# Covering a helix and its flanking strands on a dehydratase

The surface covered by this 65-residue minibinder is built around a helix of the target, with strands and loops on either side. The target is a 3-hydroxyacyl-[acyl-carrier-protein] dehydratase from a Gemmatimonadota bacterium. Nothing here is measured in a laboratory: the structures are modelled, and each effect is judged from the predicted interface.

Target sequence: MLLVDRITEYEAGRRIVGIKNVTINEPFFQGHYPGHPVMPGVLVIEAMAQVGGLLLMDQIENCEDKVVYFMSLDNVKWRRPITPGDTIVFELELTKYRRQVCKMRGCAYVEGKLAAEADLMARIVDR

Starting binder: GFHFGFELSEETISKLAKALAEFIGEQIKEDKETYKEFQRILEENKGNPYKTMKKLVKLYERFKQ

The predicted pose of the binder on its target:
């Protein structure tokens, strides 16, 4: 499920920024939580991974023969709830890439304030 | 930290590549020759989002120089 509406900044091999508008009718609000819609934190991280995945794809020779497999998260913090009406700005930076292992720093902002952050590690593997 | 695994689906990758193509198109649209090449890349590589993306990224990097 795509969680990214638009790419707004892009520097190949280094940095990418994307956004998501959060609406009341999103399917992930069903049951989360009655009367208090809050975007699930795991989906915020998944959206970071989607934005960051574009950075990895531009670095990969024959990327159509590869899979980007996110393996670990570190330093994950959800600092503010994300609710309907928010626009999330995802900023991803590539911090290390060698031997088919990539590390990225991810941040999610709402109204200029940090709402979530994580260090992501992915591996590029053959289909 | 914790470990978990997931991959980006082919469908998600295709949609992300389209989002990146739209960004690149917006950046270069006022440069007529670059935009013609952008359009050529889209048409010639229709149906292959990976090849399209790689060619568009190369075009964009040249444009930024």
């Amino acid at each position: 499920m795509l969680l990214v509406d638009r790419i707004t900044e892009y520097e190949a091999g280094r940095r990418i920024v994307g956004i998501k508008n959060v609406t009341i009718n999103e399917p992930f609000f069903q049951g989360h939580y009655p009367g208090h819609p809050v975007m699930p934190g795991v989906l915020v991280i998944e959206a970071m991974a989607q934005v960051g995945g574009l950075l990895l794809m531009d670095q990969i020779e024959n990327c159509e023969d590869k899979v980007v497999y996110f393996m670990s998260l570190d330093n994950v913090k959800w600092r503010r709830p994300i609710t309907p009406g928010d626009t999330i700005v995802f900023e991803l930076e590539l911090t290390k890439y060698r031997r088919q292992v990539c590390k990225m720093r991810g941040c999610a902002y709402v109204e200029g304030k940090l709402a979530a952050e994580a260090d992501l590690m992915a591996r590029i593997v053959d289909r | 930290g914790f470990h978990f695994g997931f991959e980006l689906s082919e469908e998600t990758i295709s949609k992300l590549a389209k989002a990146l193509a739209e960004f690149i198109g917006e950046q270069i649209k006022e440069d007529k020759e670059t935009y013609k090449e952008f359009q050529r890349i889209l048409e010639e590589n229709k149906g292959n989002p990976y090849k399209t993306m790689k060619k568009l990224v190369k075009l964009y990097e040249r444009f930024k120089q």

The binder's leading loop runs along the target strand containing Tyr69, Phe70 and Met71. Its first helix crosses target Gln50 and Leu54 to reach the strand at Ile7 to Tyr10, while its third helix lies against target Tyr10, Met57 and the region around Cys63. Below, residues belong to the binder unless assigned to the target. Each variant is compared with the parent, the best design up to that point.

## The leading loop and the first helix

Leu8Tyr/Phe23Asn is a far poorer predicted binder, for which no reliable placement on the target emerges. In the parent, Leu8 in the loop rests against target Gln50 and Phe70, and Phe23 in the first helix spreads over target Ile7, Thr8, Glu9 and Tyr10. Tyrosine may crowd the first site, or the small, polar asparagine may leave the second uncovered. The paired changes cannot separate these explanations.

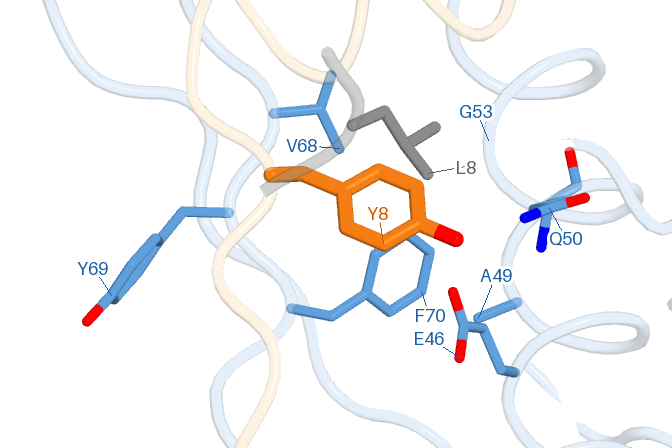
Leu8Tyr near target Gln50, Val68 and Phe70, with the old side chain gray, the new one orange and target residues blue, as in all the close-ups. The close-ups each come from a single predicted structure, whose polar contacts are dashed; a bond that most other predictions lack is treated as absent in the text.

Glu7Lys/Leu16Asp comes out behind in the prediction. Lysine keeps the loop's contacts with target Val67 and Tyr69 despite the reversed charge. Leu16 in the first helix, however, touches target Leu2, Val4, Gln50 and Leu54, and aspartate retains only Leu54. Leu20 also loses target Leu54, although Leu8 gains packing and a backbone hydrogen bond with target Val68. Placing a short, charged group in a largely nonpolar patch is the likelier cost.

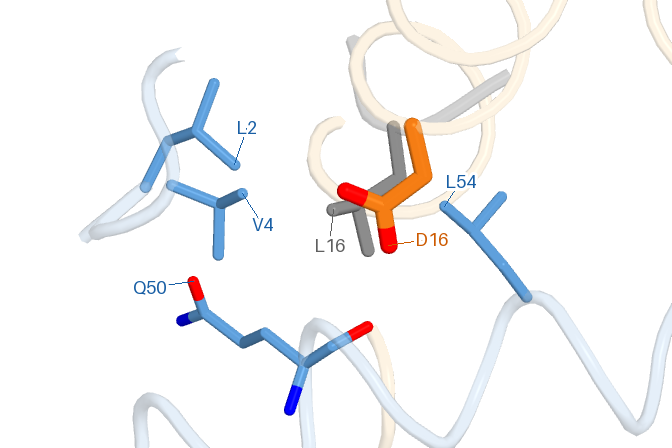
Leu16Asp among target Leu2, Val4, Gln50 and Leu54.

Phe4Tyr is predicted to be harmless, but no improvement. This loop residue keeps its backbone hydrogen bond to target Met71 and its packing against target Leu73. It adds target Val42, while Ile13 loses target Met57. The site appears to have room for a hydroxyl without rewarding it, and the parent stays.

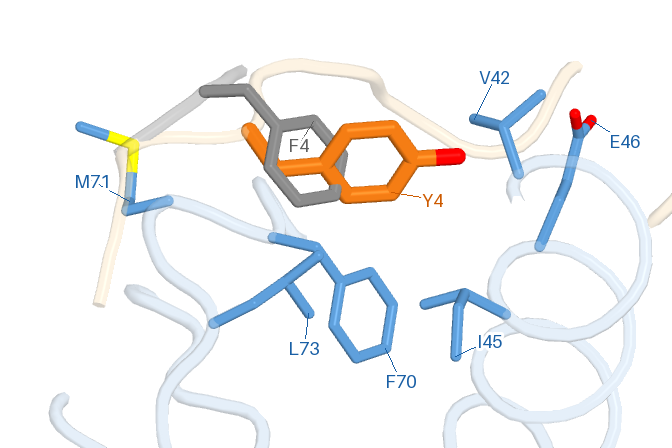
Phe4Tyr beside target Val42, Met71 and Leu73.

## The target's two flanking strands

With Tyr60Ile, the modelled interface deteriorates. Tyr60 in the third helix lies against target Tyr10, whereas isoleucine makes no lasting contact with the target. A new hydrogen bond from Asn48 to target Glu64 does not compensate. Since this is a single change, it suggests that hydrophobicity alone is insufficient here: the reach or flat face of the ring probably matters.

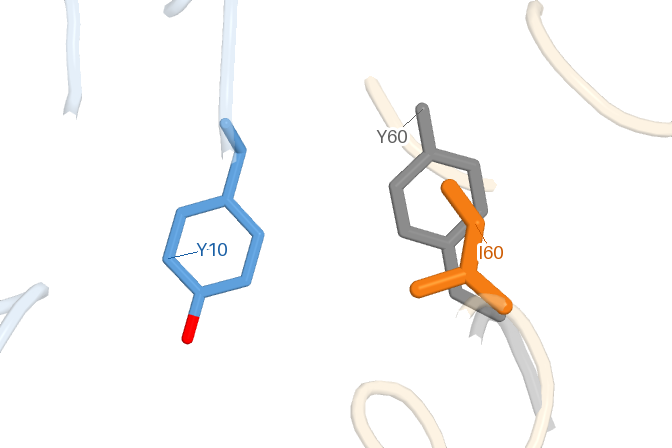
Tyr60Ile next to target Tyr10.

For Phe2Tyr/Phe23Lys, the predicted effect is strongly negative, and the binder's position becomes uncertain. In the parent, Phe2 at the loop's tip packs against target Leu73 and shares a backbone hydrogen bond with it. Tyrosine is a modest alteration there, while lysine replaces the broad ring over target Ile7 to Tyr10 with a flexible, charged chain. Both variants that replace Phe23 lack a dependable pose, which implicates that ring, though neither isolates it.

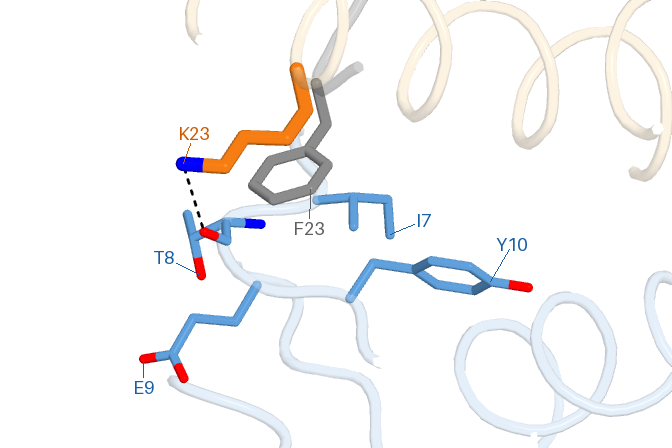
Phe23Lys over target Ile7, Thr8, Glu9 and Tyr10.

Gly5Val leaves the prediction essentially level. Glycine in the loop only grazes target Phe70; valine packs against target Tyr69, and the backbone of Gly1 gains a hydrogen bond to target Asp74. Valine generally suits an extended backbone, yet these added contacts bring no clear benefit, and the change is not kept.

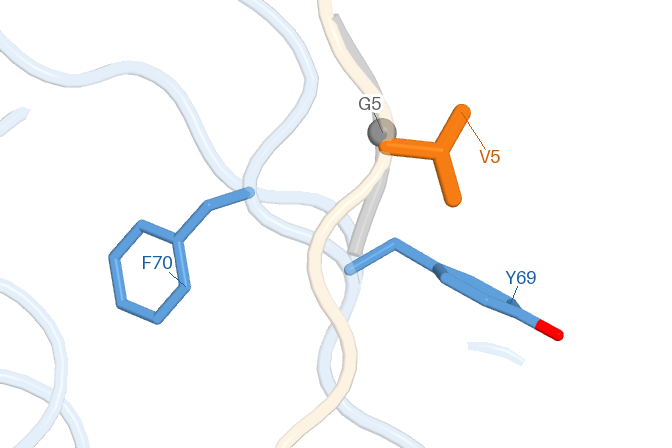
Gly5Val alongside target Tyr69 and Phe70.

## The contact face of the first helix

Glu10Lys/Ala17Val is a better predicted binder and becomes the parent. Glu10 forms a salt bridge with target Arg127, which lysine gives up without finding another steady partner. Ala17 only brushes target Leu54, and valine lightly touches both Leu54 and Met57. Meanwhile Met53 in the third helix gains packing against target Leu54. The larger valine may help the helices settle around this nonpolar patch, but neither change can be credited separately. The salt bridge is evidently dispensable in this combination.

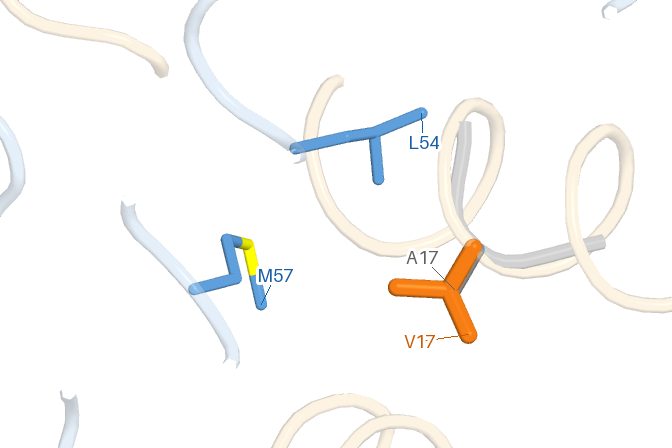
Ala17Val facing target Leu54 and Met57.

Ala19Leu is predicted to be helpful and is carried forward as well. Alanine scarcely reaches target Ile7, while leucine packs against target Val4 and Asp5. Position 19 lies about a helical turn from both Leu16 and Phe23, so the longer side chain plausibly fills a gap between their contact patches. Here the gain belongs to one change.

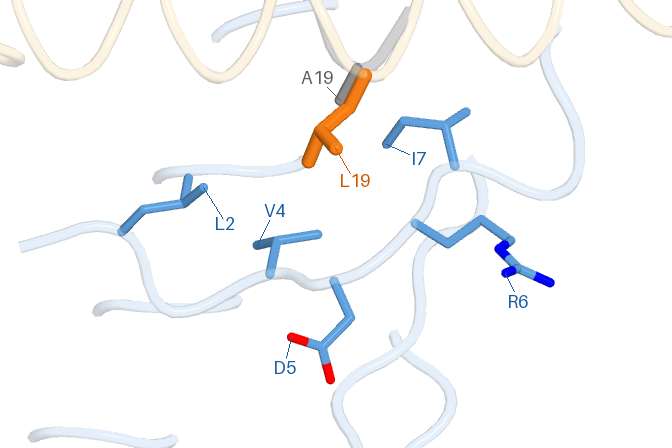
Ala19Leu near target Val4, Asp5 and Ile7.

Lys15Arg/Leu20Gln falls behind this new parent in the prediction. Arginine preserves the contact of Lys15 with target Leu2. Leu20 spans target Tyr10 and Leu54, but glutamine keeps only the latter, and Met53 loses its own contact with target Leu54. Gains elsewhere do not offset this: Leu8 meets target Gly53, Leu19 meets target Arg6, and Lys54 hydrogen-bonds to the backbone of target Met57. A polar amide probably suits the space between an aromatic ring and a leucine poorly.

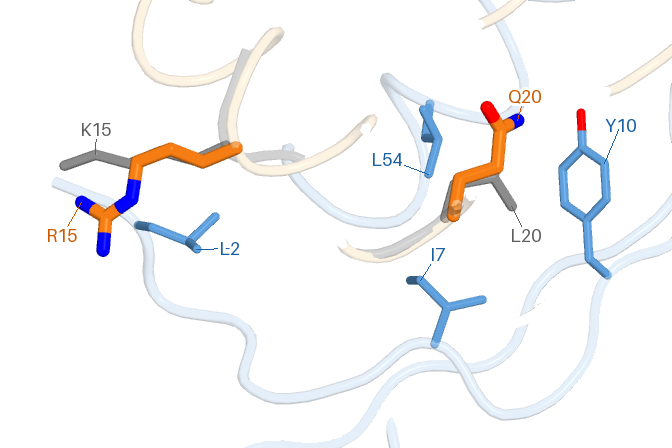
Leu20Gln and Lys15Arg with target Leu2, Ile7, Tyr10 and Leu54.

## Where the two helices meet the target

The modelled interface deteriorates sharply with Leu16Asn/Lys51Arg. Asparagine hydrogen-bonds to the backbone of target Gln50 and still touches target Leu54, but abandons target Leu2 and Val4. As with aspartate at this position, Leu20 loses target Leu54. In the third helix, Lys51 has only a glancing contact with target Glu64, and arginine has no persistent one. The lost nonpolar packing around position 16 therefore seems the more likely cause.

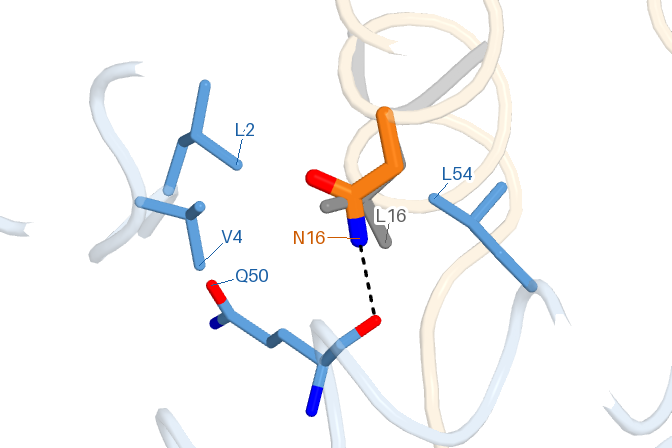
Leu16Asn with target Leu2, Val4, Gln50 and Leu54.

Leu19Tyr/Val57Lys comes out far behind in the prediction. Tyrosine touches target Leu2, Asp5, Arg6 and Ile7, but releases Val4. In the third helix, Val57 packs against target Tyr10 and Asp58; lysine keeps Asp58 and exchanges Tyr10 for Ala12. Leu20 also loses target Leu54, and Lys54 loses its hydrogen bond to the backbone of target Ile60. Either larger side chain could be displacing the helices, so a wider spread of contacts at one position need not mean a better fit.

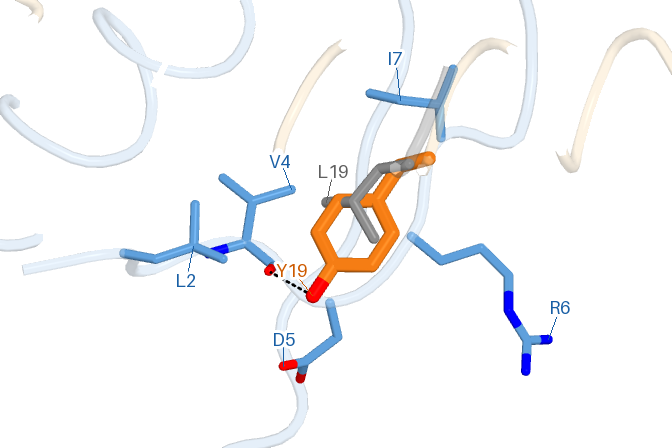
Leu19Tyr beside target Leu2, Val4, Asp5, Arg6 and Ile7.

Leu16Gln/Lys54Leu is predicted to be very harmful. Glutamine packs against target Gln50 and Leu54 and hydrogen-bonds to the Gln50 backbone, yet it too misses target Leu2 and Val4. Leucine at position 54 gives up the hydrogen bond to target Ile60 and merely skims target Asp58. Every polar replacement of Leu16 comes with a second change, but their shared losses suggest that a hydrogen bond cannot stand in for its nonpolar packing.

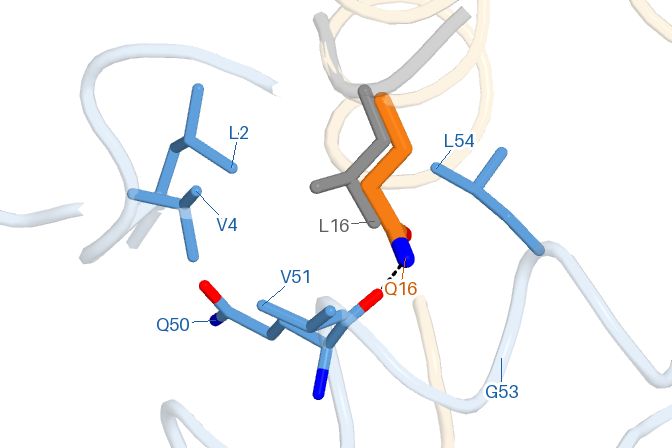
Leu16Gln near target Leu2, Val4, Gln50 and Leu54.

## The loop and the third helix at the edges of the site

The predicted effect of Leu8Arg is neutral, so leucine stays. Arginine holds neither of the contacts with target Gln50 and Phe70. In addition, Phe6 loses its backbone hydrogen bond to target Phe70, Thr12 loses target Gln50, and Leu16 loses target Val4. The contacts do not explain why this is tolerated. The result does suggest that Leu8 is not essential, strengthening the suspicion that Phe23Asn accounts for the earlier Leu8Tyr/Phe23Asn outcome.

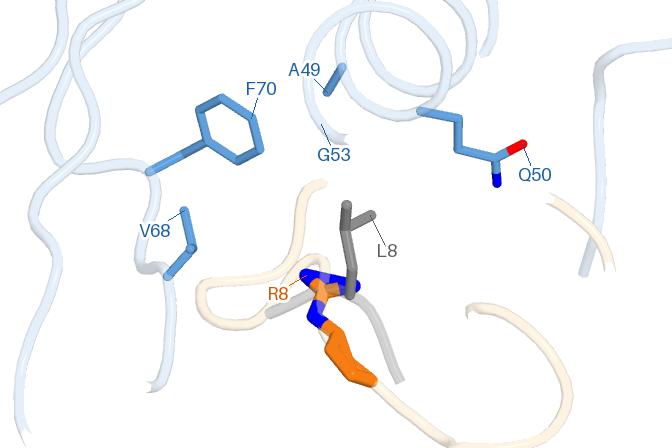
Leu8Arg near target Gln50, Val68 and Phe70.

Lys54Tyr comes out about even with the parent in the prediction and is not adopted. The hydrogen bond to the backbone of target Ile60 gives way to packing against target Ile60 and Glu61. That bond thus appears replaceable, which points further toward position 16 as the trouble in Leu16Gln/Lys54Leu.

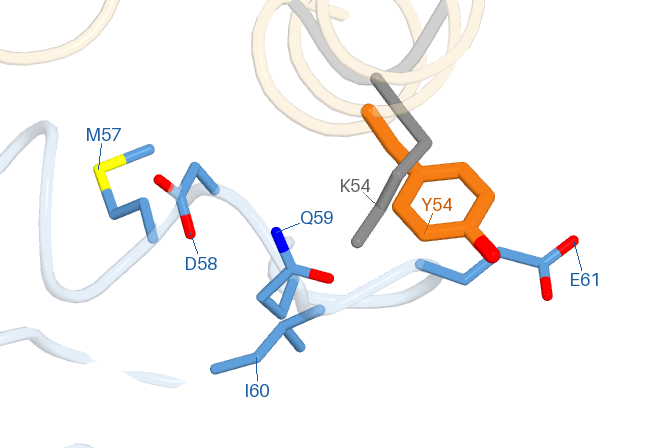
Lys54Tyr beside target Ile60 and Glu61.

Val17Thr/Tyr50Lys is a poorer predicted binder. Threonine resembles valine in shape but is more polar, and it keeps only the light touch on target Leu54. Tyr50 in the third helix covers target Met57, Cys63 and Glu64, whereas lysine misses Met57. Ile13 also loses target Met57, and Met53 loses target Leu54. Both changes reduce nonpolar surface around the same part of the target helix, so either or both may be responsible.

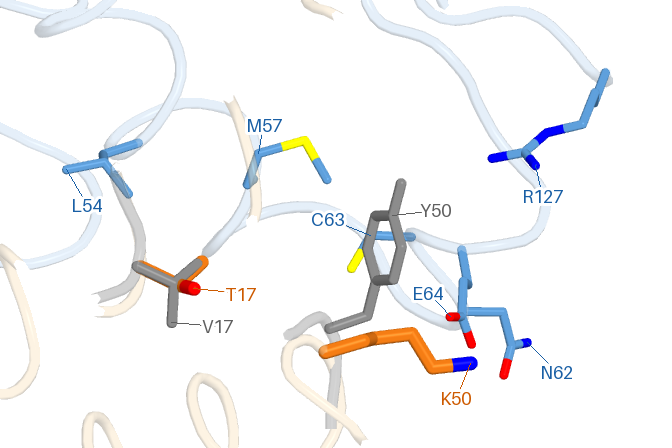
Tyr50Lys and Val17Thr around target Leu54, Met57, Cys63 and Glu64.

Phe6Ile/Lys54Arg makes no appreciable difference to the modelled interface, and the parent is retained. Isoleucine keeps the loop's backbone hydrogen bond to target Phe70, while its side chain packs against target Glu46 and Ala49 instead of Phe70. Arginine loses the hydrogen bond to target Ile60 and sits loosely near target Ile60, Asn62 and Glu64. Unless the effects cancel, both positions have some latitude.

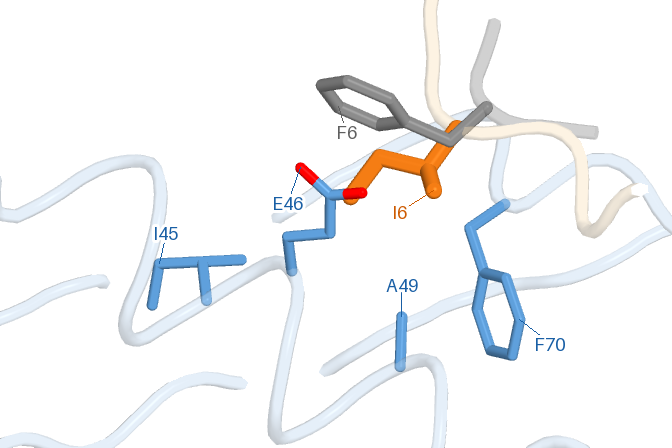
Phe6Ile among target Ile45, Glu46, Ala49 and Phe70.

## The interface as a whole

The best design carries Glu10Lys/Ala17Val/Ala19Leu, all in the first helix. It is a far better predicted binder than the starting design, and its interface is modelled with confidence.

Final binder: GFHFGFELSKETISKLVKLLAEFIGEQIKEDKETYKEFQRILEENKGNPYKTMKKLVKLYERFKQ

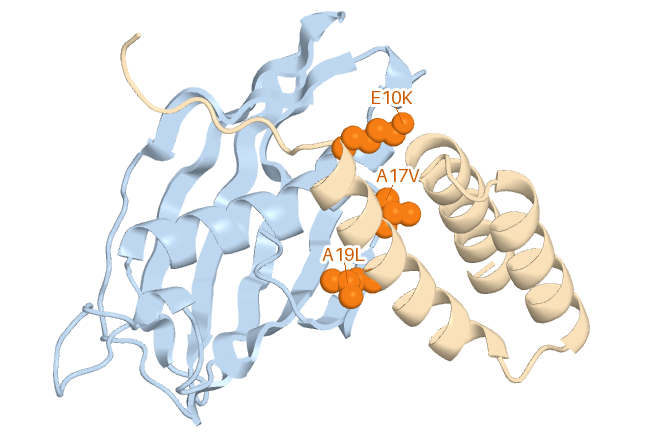
The final complex, with the target pale blue, the binder pale orange and the side chains that differ from the start as orange spheres.

The predictions favor a continuous nonpolar face on the first helix. Leu16 covers target Leu2, Val4, Gln50 and Leu54; Leu19 extends the contact to target Asp5; Leu20 joins target Leu54 to Tyr10; and Phe23 lays a ring over the target strand from Ile7 to Tyr10. From the third helix, they favor an aromatic Tyr60 and a compact Val57 against target Tyr10, with Tyr50 and Met53 joining Ile13 and Val17 around target Met57. Only the preferences at positions 19 and 60 rest on single changes; the others are inferred from paired changes and contacts.

The loop, which pairs with the backbone of target Phe70, accepts more varied side chains, as does position 54, and the salt bridge to target Arg127 need not be preserved. What the predictions discourage is polar or charged groups at positions 16, 20 and 23, thinner nonpolar cover over target Leu54 and Met57, loss of the ring at position 60, and enlarging positions 19 and 57 together to tyrosine and lysine.